# Design review: a nanobody against bacterial acyl carrier protein

Target, bacterial acyl carrier protein: MITESNRRVVKYMDEIFNKVKKIVADQLSVNEADVQIDSTFIDDLGADSLDIVELIMAFEEEFEIEIPDDAAEKIKTVKDAVDYIEKQK

Starting nanobody (VHH): EVQLVESGGGVVQPGGSLRLSCVASRILFDDDVMAWYRQTPGNQRDWLATISRHGVTVYADSVKGRFTVSRDNAKNTVYLQMNSLRPEDTALYYCRDDDYDYWGQGTLVTVSS

Here is the predicted structure of the unmutated complex.
């Protein structure tokens, strides 16, 4: 039975989301309320390509991880970032 | 005194879709991790999906890609969208508040021609 494990995973991912949300809102100058788990960085949040590079670097710093270029290329939504970070920790 | 009330169950043909709702009676919902389970006669309840307060989700392999859980915190409601339904999806579906171990009464889904 993995019910407690799933609850723990979801809560841990939610904690990651909360940190990601704050970074994104600060870097892109948007309200935290507008940053949702399914938000796209470019289309929904208005990021340009330089913003994306800066976001990736901020995620690397906050979570003390490395995000290689091939992984960074796949990070298009807030959920993508949360999923990648969760897998590294 | 938190009550969870599931609805939206019914009879549907294989390949069909249903949307289940779970309404919570009190404000506990915003902070709570919510989940969906199902149960067939003679078996324990099977976990299907879990959703955080911010909409982060995890799914059982058996339903991944076919079922989607979402929530509307303003309405204290969690949804389960079920697509591509199969006869083996026939079960009593329960909503659960995983943080406080509250369960709803269940809503019956029957997938049959």
């Amino acid at each position: 039975m993995i019910t407690e494990s799933n609850r723990r995973v979801v809560k841990y991912m939610d904690e990651i989301f909360n940190k990601v949300k704050k970074i994104v809102a600060d870097q892109l100058s948007v309200n935290e309320a507008d940053v949702q788990i399914d938000s796209t960085f470019i289309d929904d949040l208005g990021a340009d390509s330089l913003d994306i590079v800066e976001l990736i670097m901020a995620f690397e710093e906050e979570f003390e991880i490395e995000i290689p270029d091939d992984a960074a290329e796949k990070i298009k939504t807030v959920k993508d970032a949360v999923d990648y970070i969760e897998k590294q920790k | 005194e938190v009550q969870l009330v599931e609805s939206g169950g019914g009879v549907v043909q294989p390949g069909g879709s249903l949307r289940l709702s779970c309404v919570a009676s009190r404000i506990l919902f915003d902070d709570d991790v919510m989940a969906w389970y199902r149960q067939t006669p003679g078996n324990q309840r099977d976990w299907l999906a879990t959703i955080s307060r911010h909409g982060v989700t995890v799914y059982a392999d058996s339903v991944k890609g076919r079922f989607t859980v979402s929530r509307d915190n303003a309405k204290n409601t969690v949804y389960l969208q079920m697509n591509s339904l199969r006869p083996e999806d026939t079960a009593l579906y329960y909503c659960r508040d995983d943080d406080y171990d509250y369960w709803g009464q269940g809503t019956l889904v029957t997938v049959s021609s």

The site is a mostly helical surface of the target. It combines the polar T3, N6 and N18, the charged R7, K11, D14, K21 and K79, and the hydrophobic V10, M13, F17 and V82, joined by I37 from a loop.

The starting nanobody meets it with V33 in CDR1, W47 in the framework, T50, S52, H54, V56 and V58 in CDR2, and D98 and D99 in CDR3. Numbering runs sequentially along each chain and follows no antibody scheme. All structures and outcomes here are computed, not measured, and real binding may differ. Each design is built on and compared with the current lead, initially the starting nanobody.

## 1. V58K

Binder V58, in CDR2, rests against target V10. For the V58K variant, predicted binding stays about the same, and the edit is not kept. The lysine lies along target N6 and hydrogen bonds to it, but leaves V10, while binder V56 loses touch with target I37. The polar gain may simply offset the hydrophobic losses.

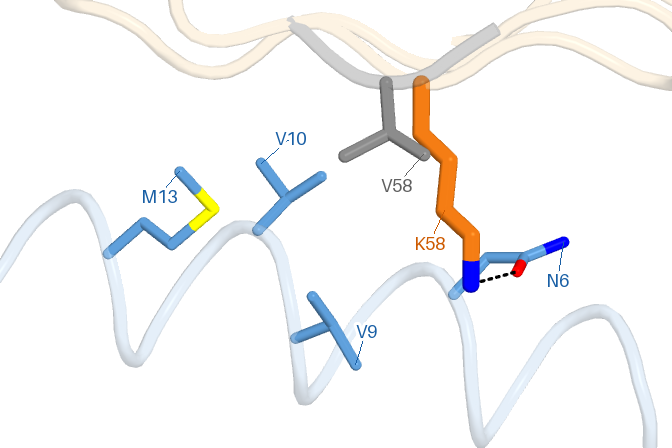
V58K, with the old side chain in gray, the new one in orange, and target N6, V9, V10 and M13 in blue. Here and below, any dashes link polar atoms that lie close in one sampled model; some don't hold up in repeat predictions, and the text doesn't count them.

## 2. H54Y

Binder H54, in CDR2, lies against target D14 and F17 and hydrogen bonds to D14. The H54Y variant shows essentially unchanged binding in the prediction, so histidine stays. Tyrosine covers the same residues but bonds to target N18 instead, and binder S52 gains contact with target V10. Exchanging one polar ring for another looks like an even trade.

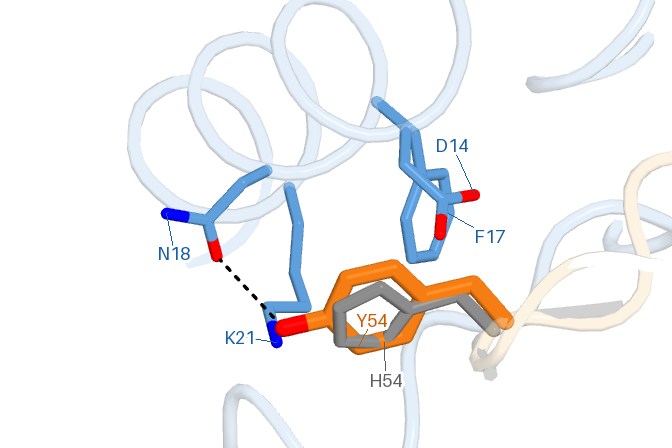
H54Y beside target D14, F17, N18 and K21.

## 3. D32N+V58K

Binder D32, in CDR1, has no consistent contact with the target, while V58 touches target V10. Were the binder to take on D32N+V58K, the expected result would be no real change in binding. Neither edit is kept. Binder K58 again bonds to target N6, and binder V56 again loses target I37. The new asparagine stays out of the interface, suggesting that the charge at position 32 matters little.

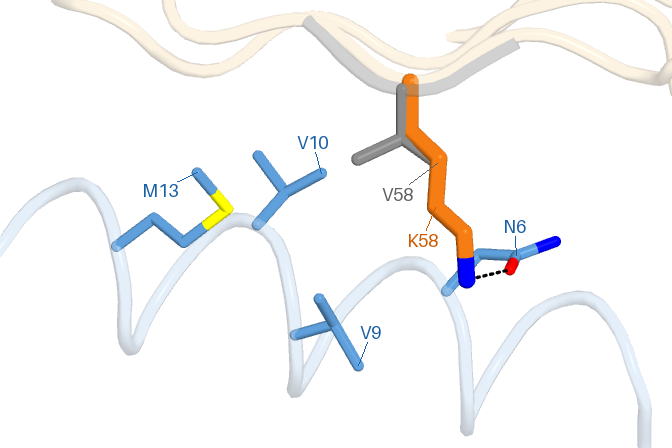
The V58K edit of this pair, with target N6, V9, V10 and M13.

## 4. I51L

Binder I51, in CDR2, only grazes target V10. The I51L variant shows reduced predicted binding and is set aside. It cannot be placed reliably on the target, so no contacts explain the loss. One possibility is that isoleucine's branching supports the shape of CDR2, positioning the neighbors that do touch the target.

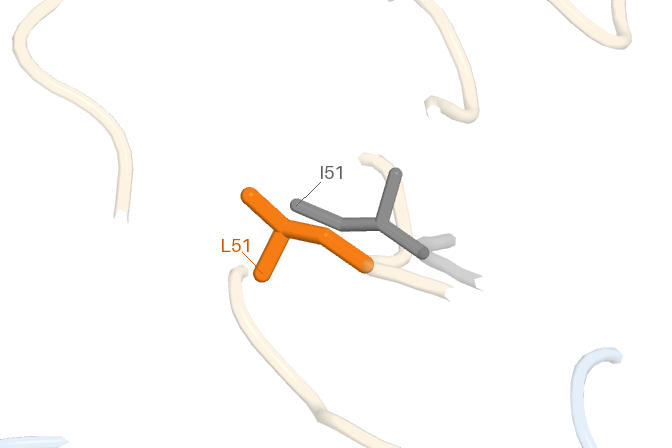
I51L, with no target residue near enough to be drawn.

## 5. S52F+R53L

In CDR2, binder S52 sits against target D14 and hydrogen bonds to it, while binder R53 just brushes the same residue. For the S52F+R53L variant, binding is predicted to deteriorate, and the current lead stands. No dependable binding geometry emerges. Phenylalanine removes a hydroxyl and puts a large ring where space may be short, though this pair alone cannot assign the blame.

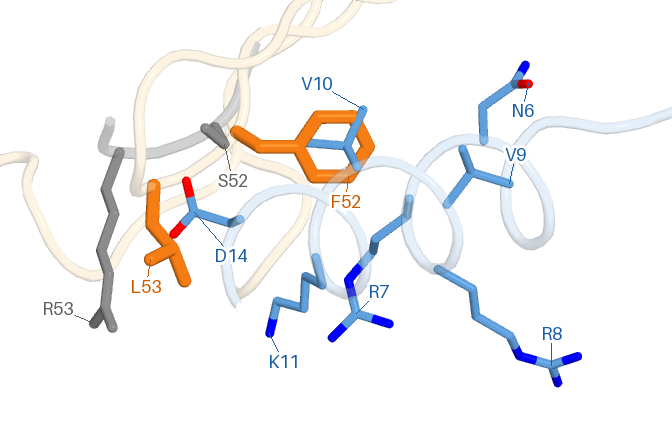
S52F+R53L laid onto the earlier design's pose, with target residues including R7, V10, K11 and D14.

## 6. R96N

Binder R96, in CDR3, makes only glancing contact with target T3. The R96N variant shows poorer computed binding and is dropped. Its position on the target is uncertain, and so small a contact does not explain the result. The arginine may help organize CDR3 and its nearby aspartates.

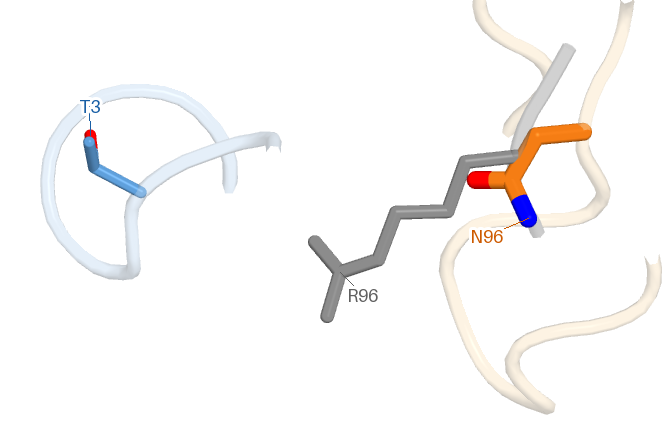
R96N near target T3.

## 7. T50K+D99Y

Binder T50, in CDR2, touches target V10, and binder D99, in CDR3, forms salt bridges with target R7 and K11. Were the binder to take on T50K+D99Y, the predicted result would be weaker binding, so neither edit is kept. The variant finds no convincing placement. A lysine may fit poorly against target V10, and tyrosine cannot form the salt bridges, but these effects are not separated here.

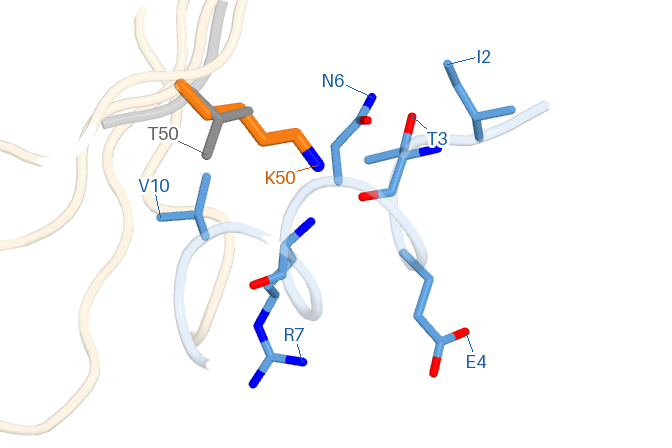
T50K laid onto the earlier design's pose, with target residues including T3, N6, R7 and V10.

## 8. S52R+D98E

Binder S52 hydrogen bonds to target D14, and binder D98, in CDR3, leans on target R7. The S52R+D98E variant shows reduced binding in the prediction and is not pursued. The modelled complex is too uncertain to yield contacts. Arginine could in principle pair with target D14, but it may be too long for the space serine occupies. The longer acid at position 98 could also contribute.

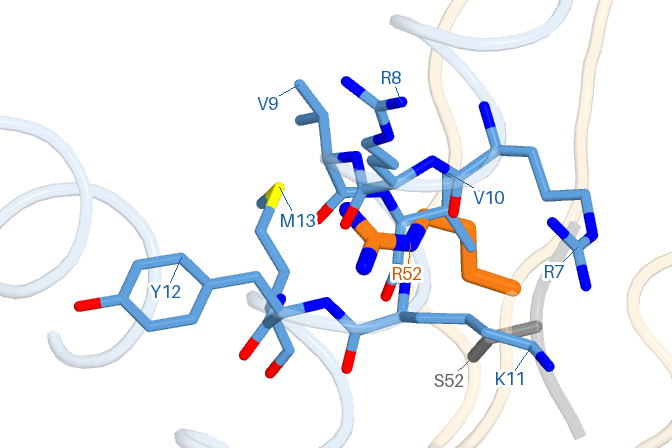
S52R laid onto the earlier design's pose, with target R7 through M13.

## 9. V33R

Binder V33, in CDR1, nestles among target R7, V10 and K11. For the V33R variant, binding is expected to deteriorate, and valine stays. No trustworthy arrangement of the complex results. A likely reason is that arginine brings both bulk and positive charge between two positive target side chains.

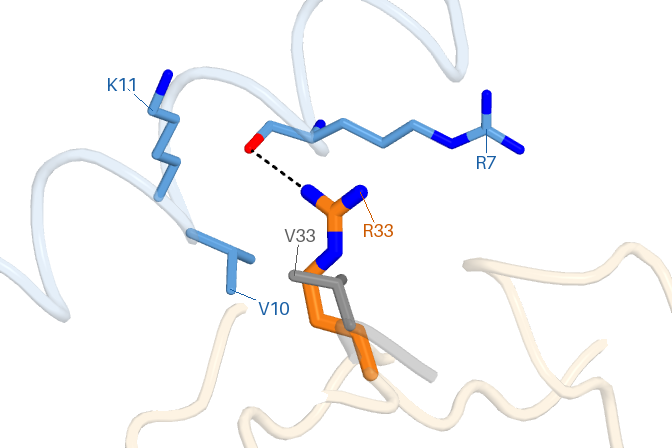
V33R with target R7, V10 and K11.

## 10. V56F

Binder V56, in CDR2, touches the hydrophobic target residues M13 and I37. The V56F variant shows far better predicted binding and becomes the current lead.

The ring keeps both partners and also reaches target D14, F17 and V82. Nearby, binder T50 gains contact with target N6, binder S52 meets target V10, and the backbone of binder R53 hydrogen bonds to target D14. Phenylalanine appears to fill a hydrophobic pocket that valine only partly occupies, burying more nonpolar surface and seating CDR2 more closely.

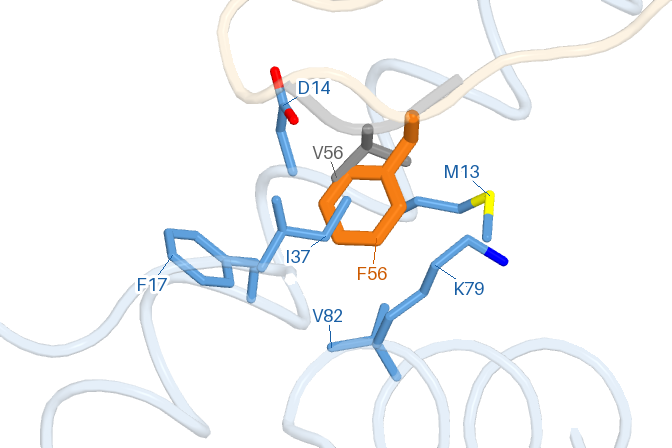
V56F among target M13, D14, F17, I37, K79 and V82.

## 11. F56E+T57S

Binder F56 now contacts target M13, D14, F17, I37 and V82, while its neighbor T57 only skims target V10. Were the binder to take on F56E+T57S, the computed result would be a large loss of binding. The current lead stands. The variant has no reliable placement, plausibly because glutamate puts a negative charge into a greasy pocket beside target D14. A contribution from T57S cannot be excluded.

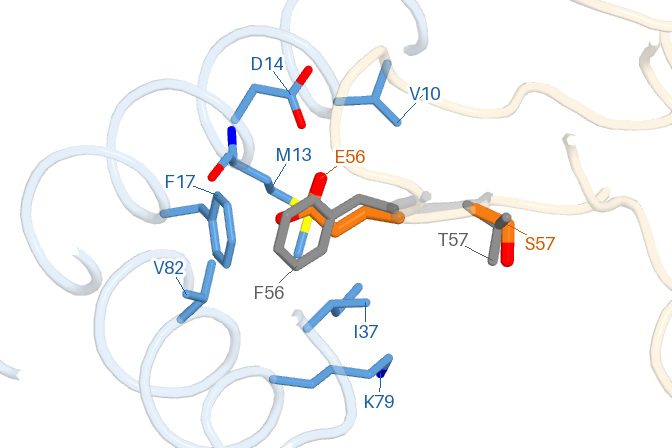
F56E+T57S laid onto the earlier design's pose, with target residues including V10, M13, D14, F17 and I37.

## 12. T50V+H54F

In the current lead, binder T50 touches target N6 and V10, and binder H54 lies against target D14 and F17. The T50V+H54F variant shows improved predicted binding and becomes the current lead, carrying V56F with it.

Binder V50 keeps threonine's partners, while F54 keeps histidine's and adds target N18. Binder W47 gains target T3, and binder F56 gains target V10. In exchange, binder Y37 loses a hydrogen bond to target T3, and binder V58 and D98 part from target V10 and R7, respectively. Both edits make a side chain less polar next to a hydrophobic target residue, which may explain the gain, but neither can be credited alone.

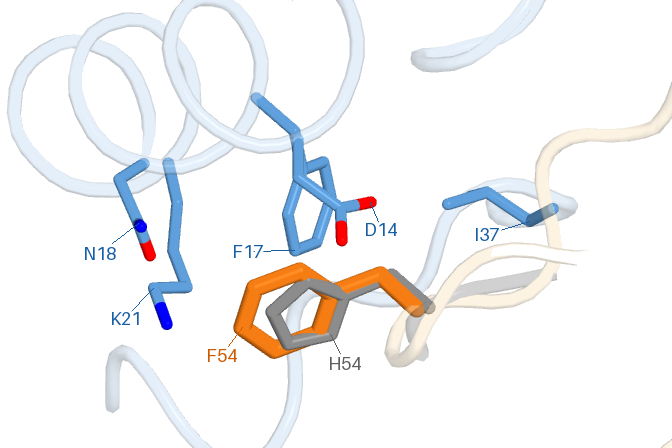
The H54F edit of this pair, with target D14, F17, N18, K21 and I37.

## 13. L28I+F56W

Binder L28, in CDR1, makes no lasting target contact, whereas F56 sits among target V10, M13, D14, F17, I37 and V82. For the L28I+F56W variant, predicted binding deteriorates sharply, and both edits are dropped. Binder I28 stays off the target, and W56 keeps all of phenylalanine's partners and adds target K79, so the contacts do not explain the loss. Tryptophan may be too large to sit comfortably, or L28I may disturb CDR1.

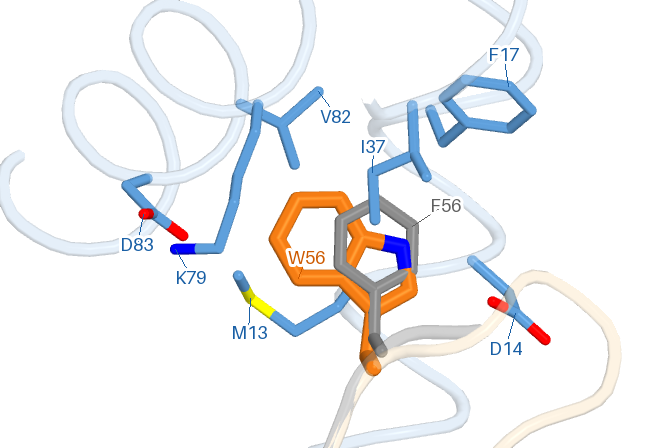
F56W with target M13, D14, F17, I37, K79, V82 and D83.

## 14. V33D

Binder V33 still lies among target R7, V10 and K11. The V33D variant shows much poorer modelled binding and is not kept.

Aspartate forms a salt bridge with target K11 but also sits near the like charge of target D14, while binder R96 comes close to the similarly positive target R7. Binder V58 regains target V10, but binder V50 loses target N6, binder S52 loses target V10, and the backbone bond from binder R53 to target D14 disappears. The salt bridge apparently cannot repay the repulsion and lost packing.

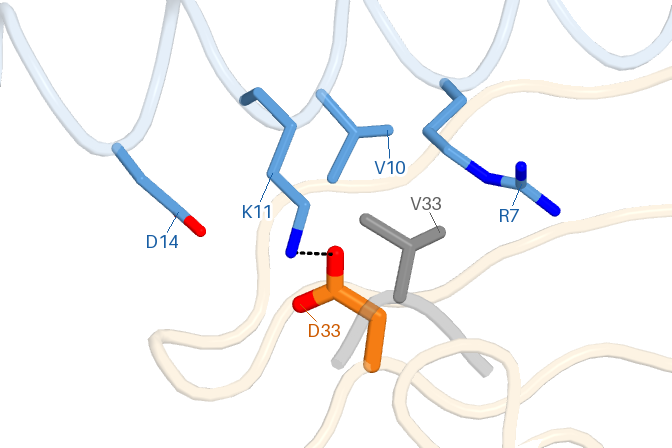
V33D with target R7, V10, K11 and D14.

## 15. R53L

Binder R53 hydrogen bonds to target D14 through its backbone. Were the binder to take on R53L, binding would be expected to stay about the same, so arginine remains. Leucine keeps the bond, and binder D98 regains contact with target R7. The tolerance probably reflects a contact that needs no particular side chain. It also points to S52F as the likelier problem in design 5, although that design has a different parent.

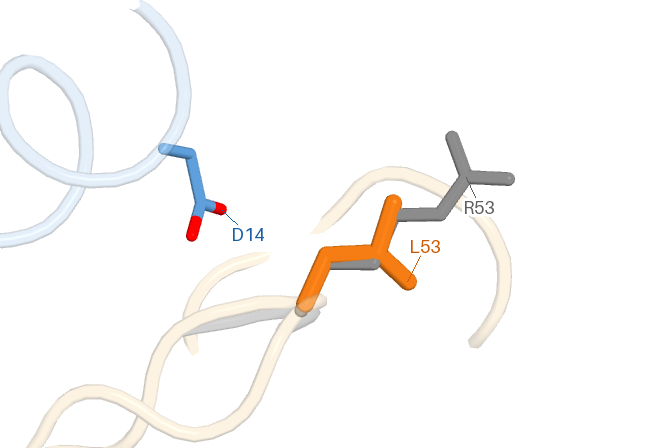
R53L beside target D14.

## 16. D99Q

Binder D99 pairs its charge with target R7 and K11. The D99Q variant shows roughly unchanged predicted binding and is not adopted. Glutamine lies against target R7 and hydrogen bonds to it, while binder D31 picks up a salt bridge to that same arginine. The original salt bridges seem replaceable, at least when other polar contacts compensate.

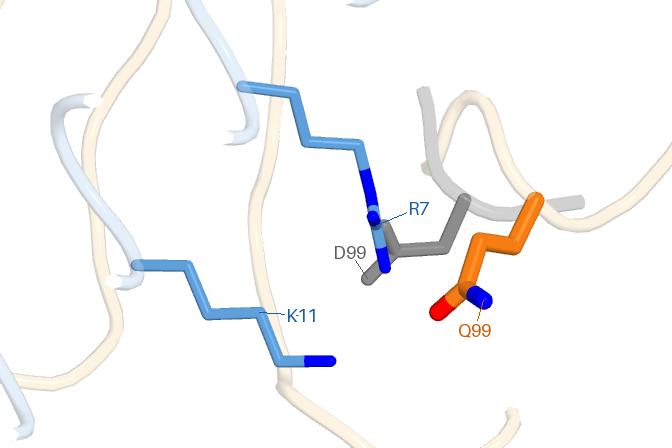
D99Q with target R7 and K11.

## 17. V33Q

Binder V33 offers a compact nonpolar surface to target R7, V10 and K11. For the V33Q variant, computed binding deteriorates, and the current lead stands.

Glutamine touches target V10 and K11 and hydrogen bonds to the backbone of target R7. That arginine loses its salt bridge with binder D99, gains contact with binder D98 and ends up near the positive binder R96. Target V10 trades binder F56 for V58, and target N6 loses binder V50. Even without a charge, a longer polar side chain here seems to unsettle the surrounding fit.

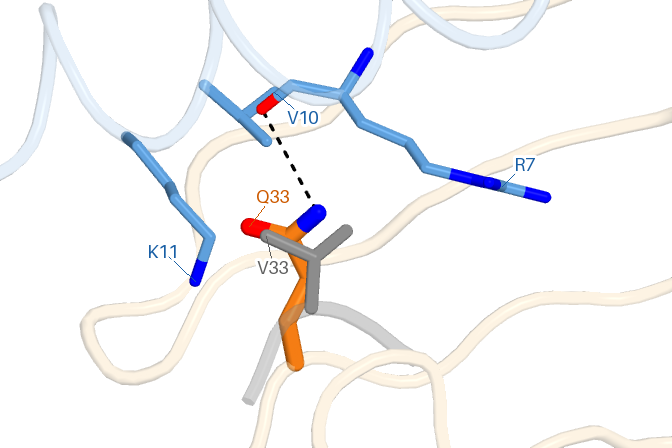
V33Q with target R7, V10 and K11.

## 18. F54R

Binder F54 rests on target D14, F17 and N18. The F54R variant shows far poorer binding in the prediction and is dropped. Arginine still touches target D14 and F17 and hydrogen bonds to N18, but it brings its positive charge close to target K21. That repulsion, along with the loss of a ring against target F17, probably outweighs the new bond.

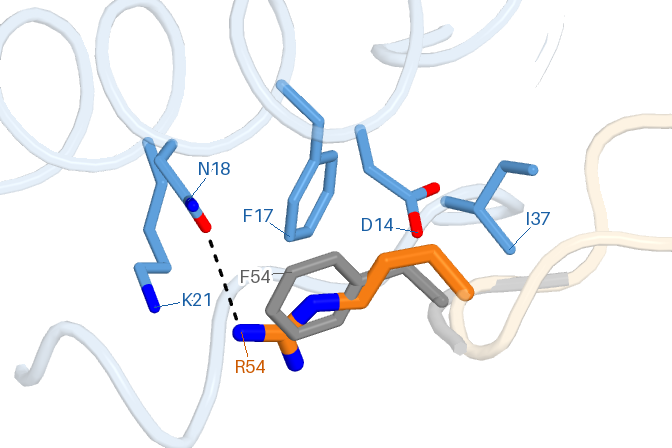
F54R with target D14, F17, N18, K21 and I37.

## 19. S52K+F56L

Binder S52 touches target V10 and hydrogen bonds to target D14, while binder F56 occupies the pocket around target M13, F17, I37 and V82. Were the binder to take on S52K+F56L, the predicted result would be a large loss of binding. Neither edit is kept. The variant cannot be positioned with any certainty. Lysine may crowd serine's place and leucine may underfill the pocket, but their shares of the loss are unknown.

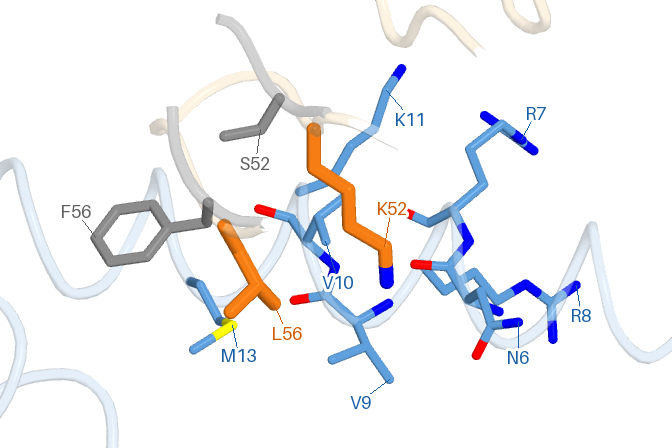
S52K+F56L laid onto the earlier design's pose, with target residues including R7, V10, K11 and M13.

## The final design and what the target wants

The best design overall is design 12, which carries T50V+H54F+V56F. Its predicted binding is far better than that of the starting nanobody, and its interface is modelled with moderate confidence.

Final sequence: EVQLVESGGGVVQPGGSLRLSCVASRILFDDDVMAWYRQTPGNQRDWLAVISRFGFTVYADSVKGRFTVSRDNAKNTVYLQMNSLRPEDTALYYCRDDDYDYWGQGTLVTVSS

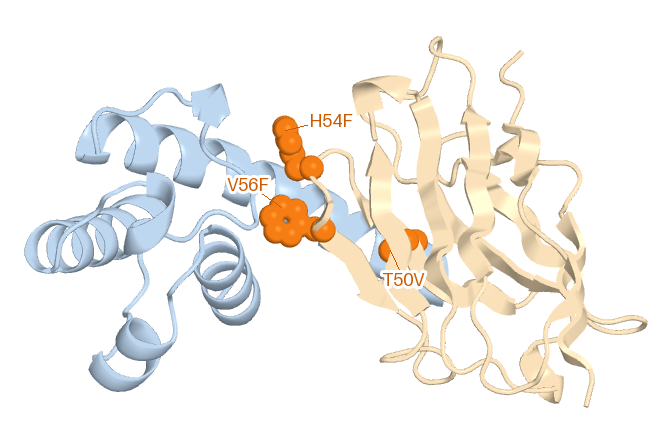
The whole final complex, with the target in pale blue, the binder in pale orange and the side chains that differ from the start as orange spheres.

Above all, the predictions favor phenylalanine at binder position 56, in the pocket formed by target M13, F17, I37 and V82. V56F is the only edit that improves predicted binding on its own. Designs with glutamate, leucine or tryptophan there all fare far worse, though each carries a second edit.

At binder position 54, the predictions favor an aromatic ring against target F17 and disfavor a positive charge near target K21. Binder F54 and V50, the latter against target N6 and V10, are supported as a pair. Binder position 33 does best with compact, nonpolar valine, ahead of arginine, aspartate and glutamine. Position 52 appears to suit a small hydrogen bond donor facing target D14, since every design that enlarges the serine loses ground, although always alongside another edit.

There is more freedom at binder positions 32, 53, 58 and 99, each of which accepts a substitution with little predicted effect. Binder I51 and R96 are best left alone despite their slight contact with the target. Overall, the predictions favor well-fitted hydrophobic side chains around preserved hydrogen bonds to target D14, and they argue against new charges in the middle of the interface.